Designing a Helical Minibinder for a DUF1801 Protein

A site built from strands and loops poses a mixed chemical problem. Its nonpolar groups favor burial, but any charge or backbone amide covered along with them gives up water and needs a new partner. Our target, a DUF1801 domain-containing protein from Bacillales, presents such a surface.

Target sequence: MKNGSEKPVKKKLTGPEQVEEFMGKLQHPLKEEIEEVRKIILSSDTRITEQIKWNAPSYLVDNDDRITFNLKGKGFFRLVFHCGAKVNPEAKNEPLFVDHTGLLEWQANDRAIVKFSEKDDIKAKEDGLRTVISEWIKATC

Starting binder, 68 residues: QEEEEEEIEERLLHGGEEPTPESFLQLIRYFEARRGSASARRRLARTLLELKQFLANQALDEEEEQQQ

This is the structural model for those sequences.
């Protein structure tokens, strides 16, 4: 029956189910690296959960996104660290914290990127990544 | 009512679809109908901050395209 209803059949996947479906369909040259980074994020803090936002996996604490993949590039991908729908007056004049790992590329005082390319070894960056994830959550939650 | 609200949220707040002019108008009308509600005003403020993140992400994508 193909007729007429503007309203689609309601389908509710949980956030984790959304990401599982997305990853199953993902055709990105760095899919294995993306999966490794996903596992690092999820295991960095028990409060983190995941959903699809803006056609990419996104990671939330207390129901507000903080870390979102940007997968538009083909020879690379990025994690975007942001504050979701939260205003952080502490970031008015300076970055949220000092990044001693060197991984963050700051776009604004409350927004930063980590870029991963084909040549990057995710395991070598794991400890630094866990550190910046922990610091971001501490500074924004 | 609940289904309509969930569809609006899925399209624009949770990223199921990318925003279009039509979906922005639908969201604006949804909040206009409820502008006396503190709950609706908080959701609008949240929506605007999330759209800011979406637009910042798009600007990042556009920078990459221009470098090629």
């Amino acid at each position: 029956m193909k007729n007429g209803s503007e309203k689609p059949v309601k389908k509710k996947l949980t956030g984790p189910e959304q990401v599982e479906e997305f990853m199953g369909k993902l055709q990105h040259p760095l899919k294995e690296e993306i999966e490794e980074v996903r596992k690092i994020i999820l295991s960095s803090d028990t409060r983190i959960t995941e959903q699809i936002k803006w056609n990419a996996p996104s990671y939330l604490v207390d129901n507000d996104d903080r870390i979102t993949f940007n997968l538009k590039g083909k020879g690379f991908f990025r994690l975007v660290f942001h504050c979701g729908a939260k205003v952080n007056p502490e970031a008015k004049n300076e970055p949220l914290f000092v990044d001693h790992t060197g991984l963050l590329e700051w776009q604004a005082n409350d927004r930063a990127i980590v870029k991963f390319s084909e040549k990057d070894d995710i395991k070598a960056k794991e400890d630094g990544l866990r550190t910046v994830i922990s610091e971001w959550i501490k500074a924004t939650c | 009512q609940e289904e309509e609200e969930e569809e609006i949220e899925e399209r624009l707040l949770h990223g199921g679809e990318e925003p279009t002019p039509e979906s922005f108008l639908q969201l604006i009308r949804y909040f206009e109908a409820r502008r006396g509600s503190a709950s609706a005003r908080r959701r609008l403020a949240r929506t605007l901050l999330e759209l800011k993140q979406f637009l910042a992400n798009q600007a990042l994508d556009e920078e990459e395209e221009q470098q090629q």

All structures and outcomes here are computed, and no affinity is measured. The starting design serves as the current lead, although the model cannot place it reliably on the target. Each mutant is made from the current lead and compared with it. Residues belong to the binder unless marked as the target's.

Q53S/L60A is a poorer predicted binder. Both mutations shorten side chains on helix 3. Neither design docks convincingly, so contacts cannot explain the difference.

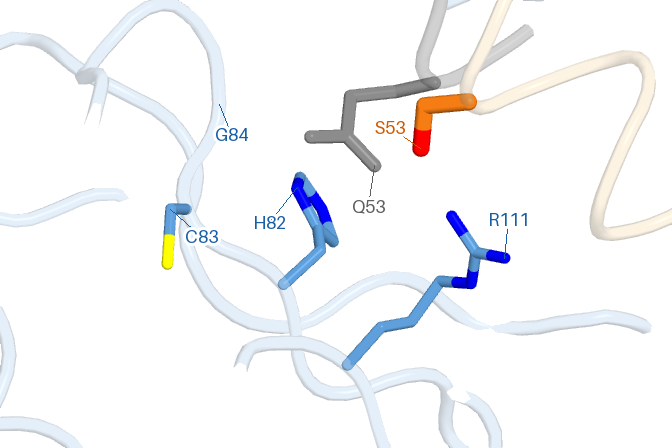
Q53S near target H82, G84 and R111, with the old side chain gray, the new one orange and target residues blue. Only one of the repeated predictions is pictured each time, with dashes for its possible hydrogen bonds; the text goes by what most predictions agree on, which may be fewer bonds.

H14F/E50L/Q53N is far more likely to bind, by the model, and becomes the current lead. A credible pose appears. On helix 3, L50 lies against target W54 and A85, a patch that plausibly suits leucine better than charged glutamate, and N53 hydrogen-bonds to the backbone of target G84. F14, on helix 1, only grazes target K53. The mutations share the credit.

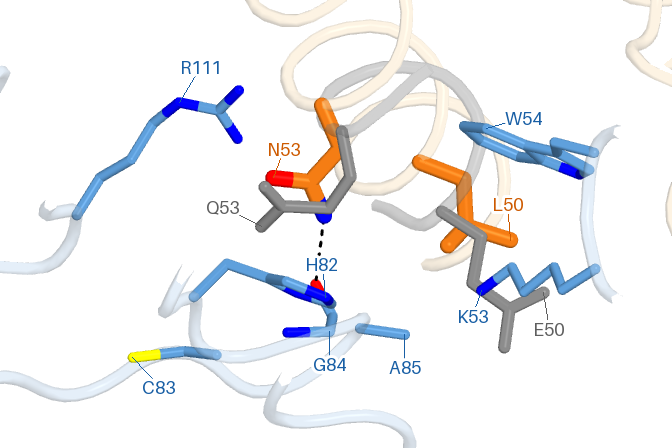
Q53N and E50L with target W54, H82, G84 and A85.

L60V/Q67E gives a much poorer predicted binder, with no reliable pose. L60 rests on target R78 and I113 in the lead, while Q67 has no lasting contact. Valine may be too short to reach, and its beta-branching is less favorable in a helix.

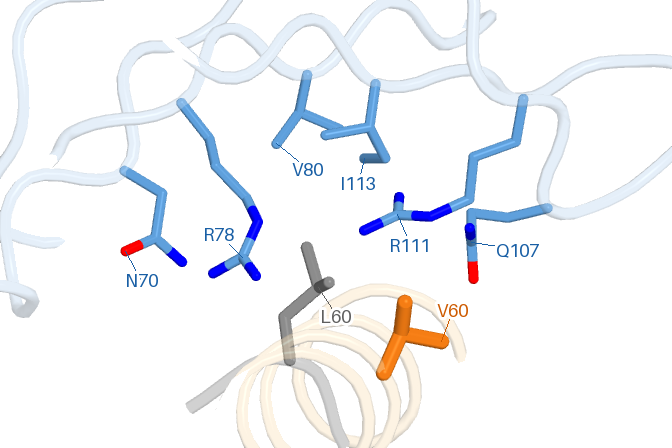
L60V laid onto the earlier design's pose, near target R78 and I113.

With L13V/R46I, binding is far less likely, by the model, and the pose again dissolves. In the lead, the L13 backbone hydrogen-bonds to target W54, and R46 brushes target A85. Both replacements are beta-branched and may unsettle helices 1 and 3.

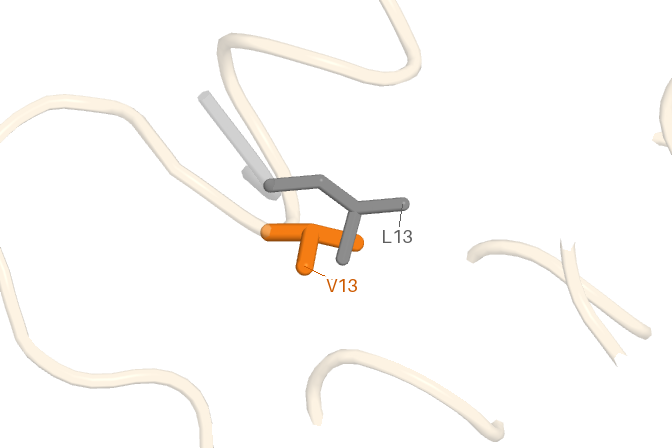
L13V, with no target residue close enough to draw.

G16D/E17Y/N57F makes a poorer predicted binder. Loop positions 16 and 17 lose their light touch on target W54 and N55. F57 gives up a hydrogen bond to target R111 to nestle against target W54, T68, V80 and H82. Despite new hydrogen bonds elsewhere, L13, P19 and F24 all release target W54, so the new packing may come at the expense of the old.

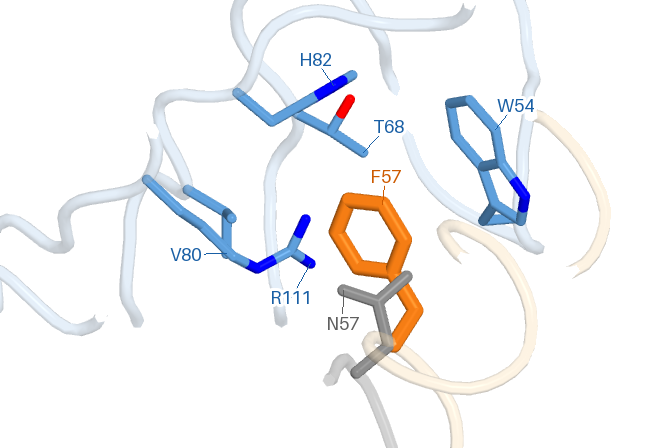
N57F among target W54, T68, V80, H82 and R111.

L50F/A56L is much less likely to bind, by the model. The larger residues keep their partners, target W54 and A85 for position 50 and target R111 for 56. However, L13 and F24 lose target W54, and N53 switches from target G84 to target R111. Extra bulk probably disturbs the fit.

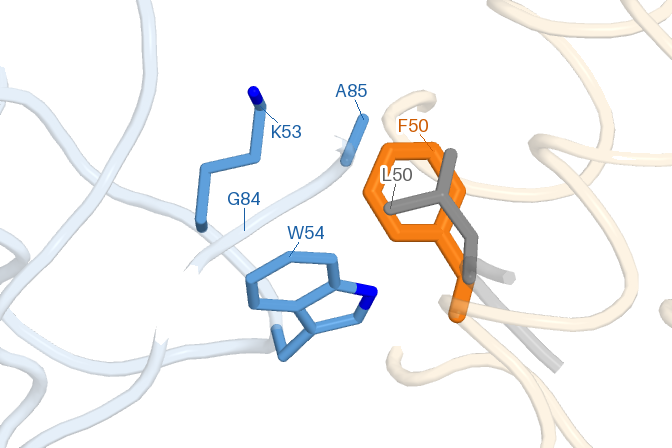
L50F beside target K53, W54, G84 and A85.

F14H/L49N is a better predicted binder and takes over as the current lead. The restored histidine packs against target N63, whereas phenylalanine only skims target K53. On helix 3, N49 keeps leucine's contact with target A85 and hydrogen-bonds to the backbone of target K86, leaving target V87 to A45. Satisfying that backbone may help offset the loss of the E18 salt bridge to target K72 and of L60's contact with target I113.

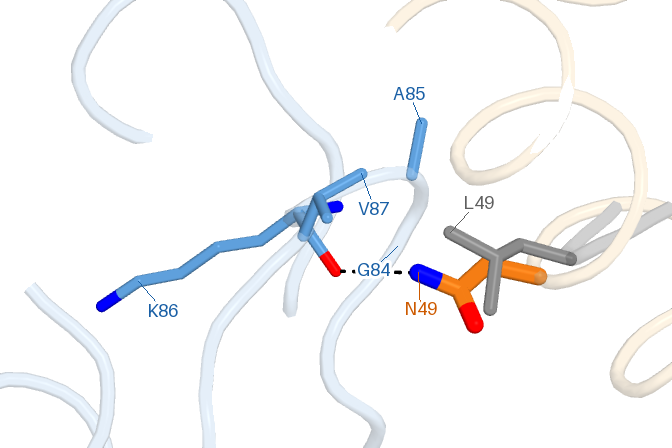
L49N along target G84, A85, K86 and V87.

A45E/L50I/F54Y yields a far poorer predicted binder. Each position keeps its partners: 45 meets target V87, 50 meets target W54 and A85, and 54 meets target W54. Some contacts form elsewhere, but G16 loses a backbone hydrogen bond to target N55, F24 leaves target W54, and the salt bridge from D61 to target K72 breaks. Altered shape and polarity around the tryptophan may be responsible.

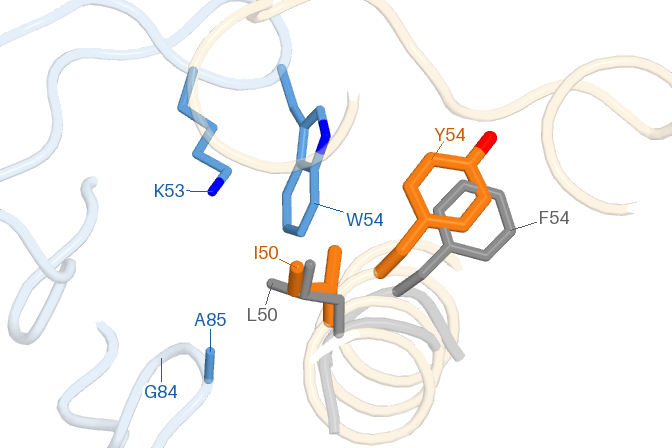
L50I and F54Y around target W54, G84 and A85.

S23D/N53V is more likely to bind, by the model, and is carried forward. Position 23, on helix 2, makes no steady target contact either way. V53 replaces the hydrogen bond to target G84 with packing against it. Glycine leaves its backbone accessible, which may suit a compact nonpolar neighbor, though S23D could also contribute.

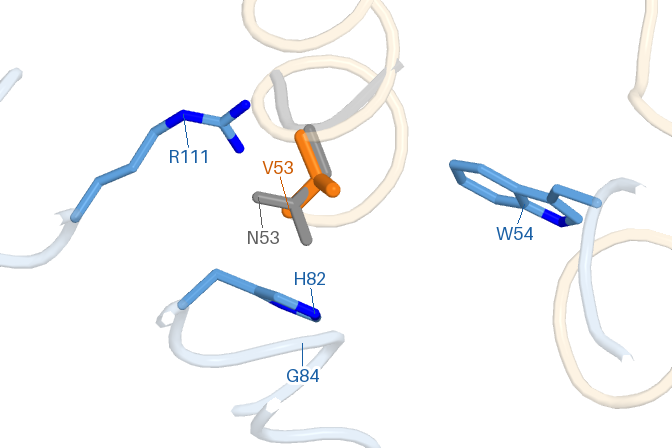
N53V beside target W54, H82, G84 and R111.

For E17N/E18F, the result is a much poorer predicted binder. In the lead, E17 skims target W54 and N55, and E18 leans on that tryptophan. Neither replacement keeps a contact. The backbone hydrogen bonds from L13, G15 and G16 to target K53, W54 and N55, respectively, also vanish, suggesting that these side chains help position the loop.

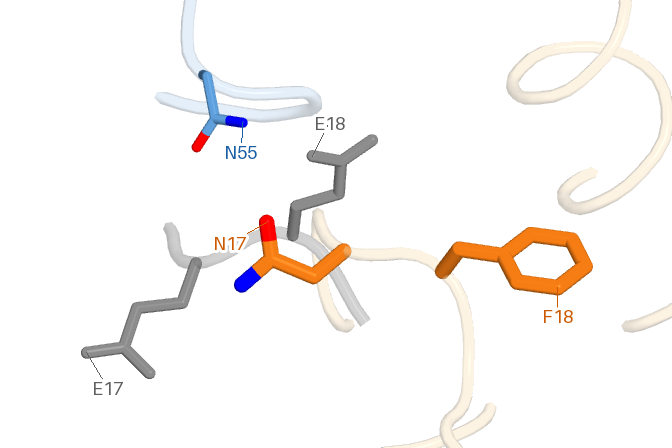
E18F and E17N near target N55, with the old binder laid onto the new pose.

E17I/L50M is far less likely to bind, by the model. I17 loses touch with the target, while the longer M50 adds target K53 and G84 to leucine's partners. G15 and G16 shift their backbone hydrogen bonds from target W54 to target Q51 and I52, and L12 loses its bond to the tryptophan. The loop seems to slip into a less favorable register.

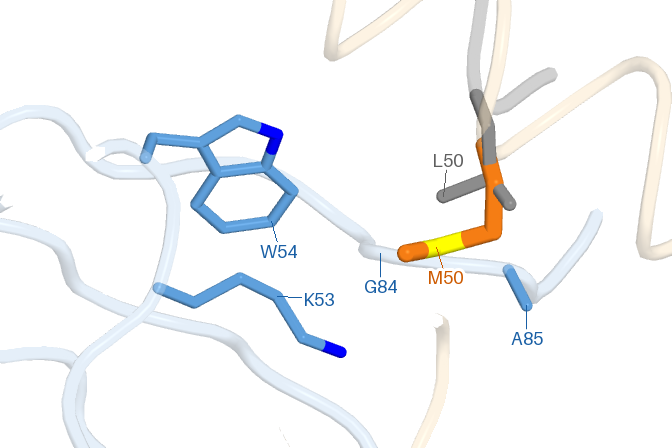
L50M against target K53, W54, G84 and A85.

I8L/Q26R is a better predicted binder and becomes the current lead. Neither position, on helices 1 and 2 respectively, contacts the target steadily before or after, although V53 now also packs against target H82. Leucine favors helices more than isoleucine does, so an indirect effect is possible, but the contacts offer little explanation.

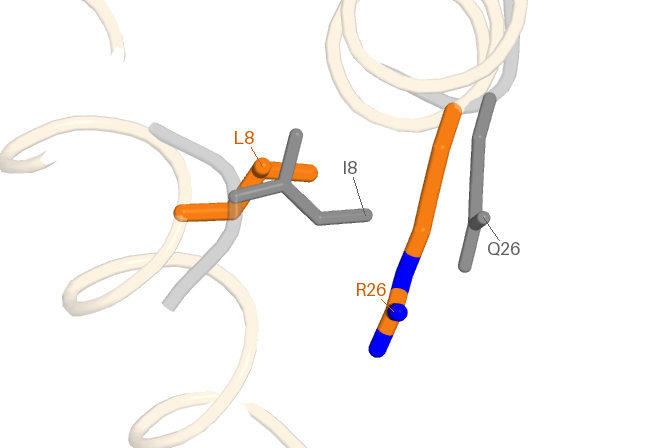
I8L and Q26R, with no target residue close enough to draw.

R46E/L60S makes binding less likely, by the model. E46 settles against target A85, which arginine only brushes, but S60 loses leucine's contact with target R78. The pose shifts, and H14 loses its hydrogen bonds to target Q51 and N63. As with alanine and valine, the shorter side chain at 60 may fail to support this end of the helix.

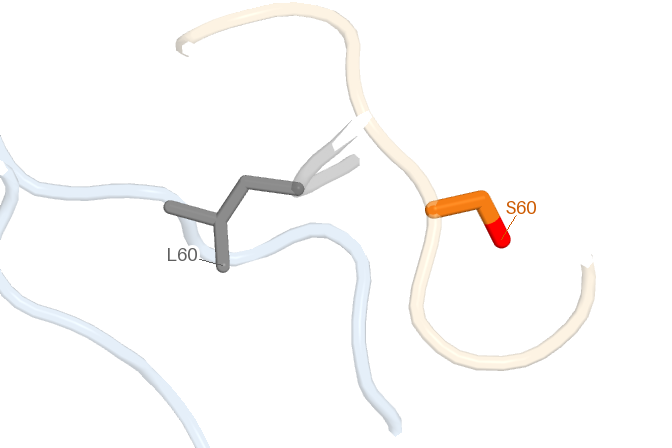
L60S, with the old binder laid onto the new pose and no target residue close enough to draw.

E18I/L50I is a poorer predicted binder. I18 adds target N55 to its contact with target W54, and I50 keeps leucine's partners. Yet L12 and F24 lose their hold on the tryptophan. F24 comes away in both mutants containing L50I, hinting that side-chain shape at 50 matters to its neighbors.

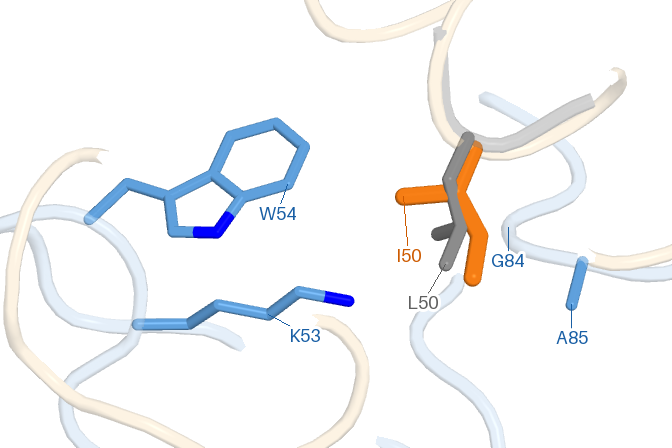
L50I beside target K53, W54, G84 and A85.

E17D/R42E is about as likely to bind as the current lead, by the model, and is not kept. D17 still grazes target W54, though no longer target N55, and position 42 stays at the fringe of target V87 despite its reversed charge. Unlike tyrosine, asparagine and isoleucine, aspartate preserves the negative charge at 17, which may explain its tolerance.

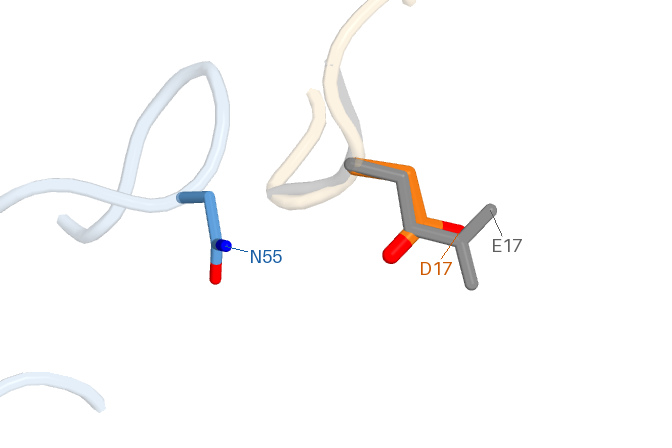
E17D near target N55.

G16E/N57G/E64K produces a poorer predicted binder. E16 retains glycine's backbone hydrogen bonds to target W54 and N55 and adds packing against target Q18 and I52. G57 loses the hydrogen bond to target R111, and K64 forfeits the salt bridge to target R78, lying instead by target K72, G73 and F76. Lost polar pairing and like-charge repulsion are plausible causes.

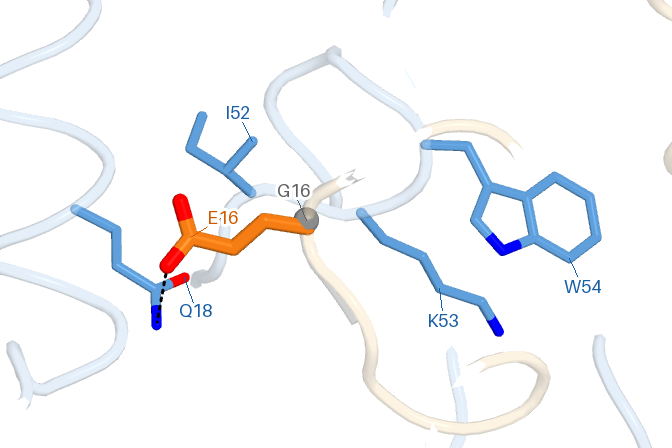
G16E with target Q18, I52, K53 and W54.

The best design overall comes from the I8L/Q26R mutant. It is a far better predicted binder than the start, with a confidently modelled interface, and carries I8L/S23D/Q26R/L49N/E50L/Q53V.

Final binder: QEEEEEELEERLLHGGEEPTPEDFLRLIRYFEARRGSASARRRLARTLNLLKVFLANQALDEEEEQQQ

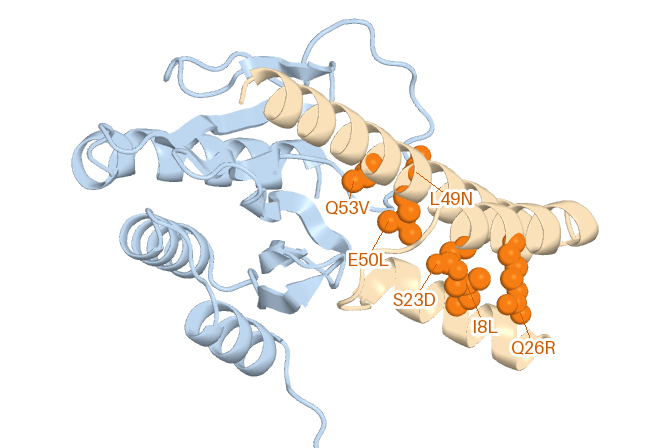
The final complex, with the target pale blue, the binder pale orange and side chains that differ from the start as orange spheres.

The predictions favor a binder that surrounds target W54 with nonpolar surface, supplied by L50, F54, F24, P19 and the carbon chain of E18. The backbone of L12, L13, G15 and G16 hydrogen-bonds to target K53 through N55, while polar H14 engages target Q51 and N63. An acidic residue at 17 appears to support this loop.

Along helix 3, the model favors small nonpolar residues at 45, 53 and 56, against target V87, G84 and R111 respectively, an amide at 49 for the target K86 backbone, and leucine at 60 against target R78. Polar partners complete the interface: K52 for target D110, N57 for target R111, D61 for target K72 and E64 for target R78.

The predictions argue against reshaping L50, shortening L60, removing the loop's acidic side chains or placing a positive charge at 64. Each of these changes is tested alongside others, so the warnings are inferences. Above all, the model tends to favor keeping the existing grip on target W54 over adding contacts that loosen it.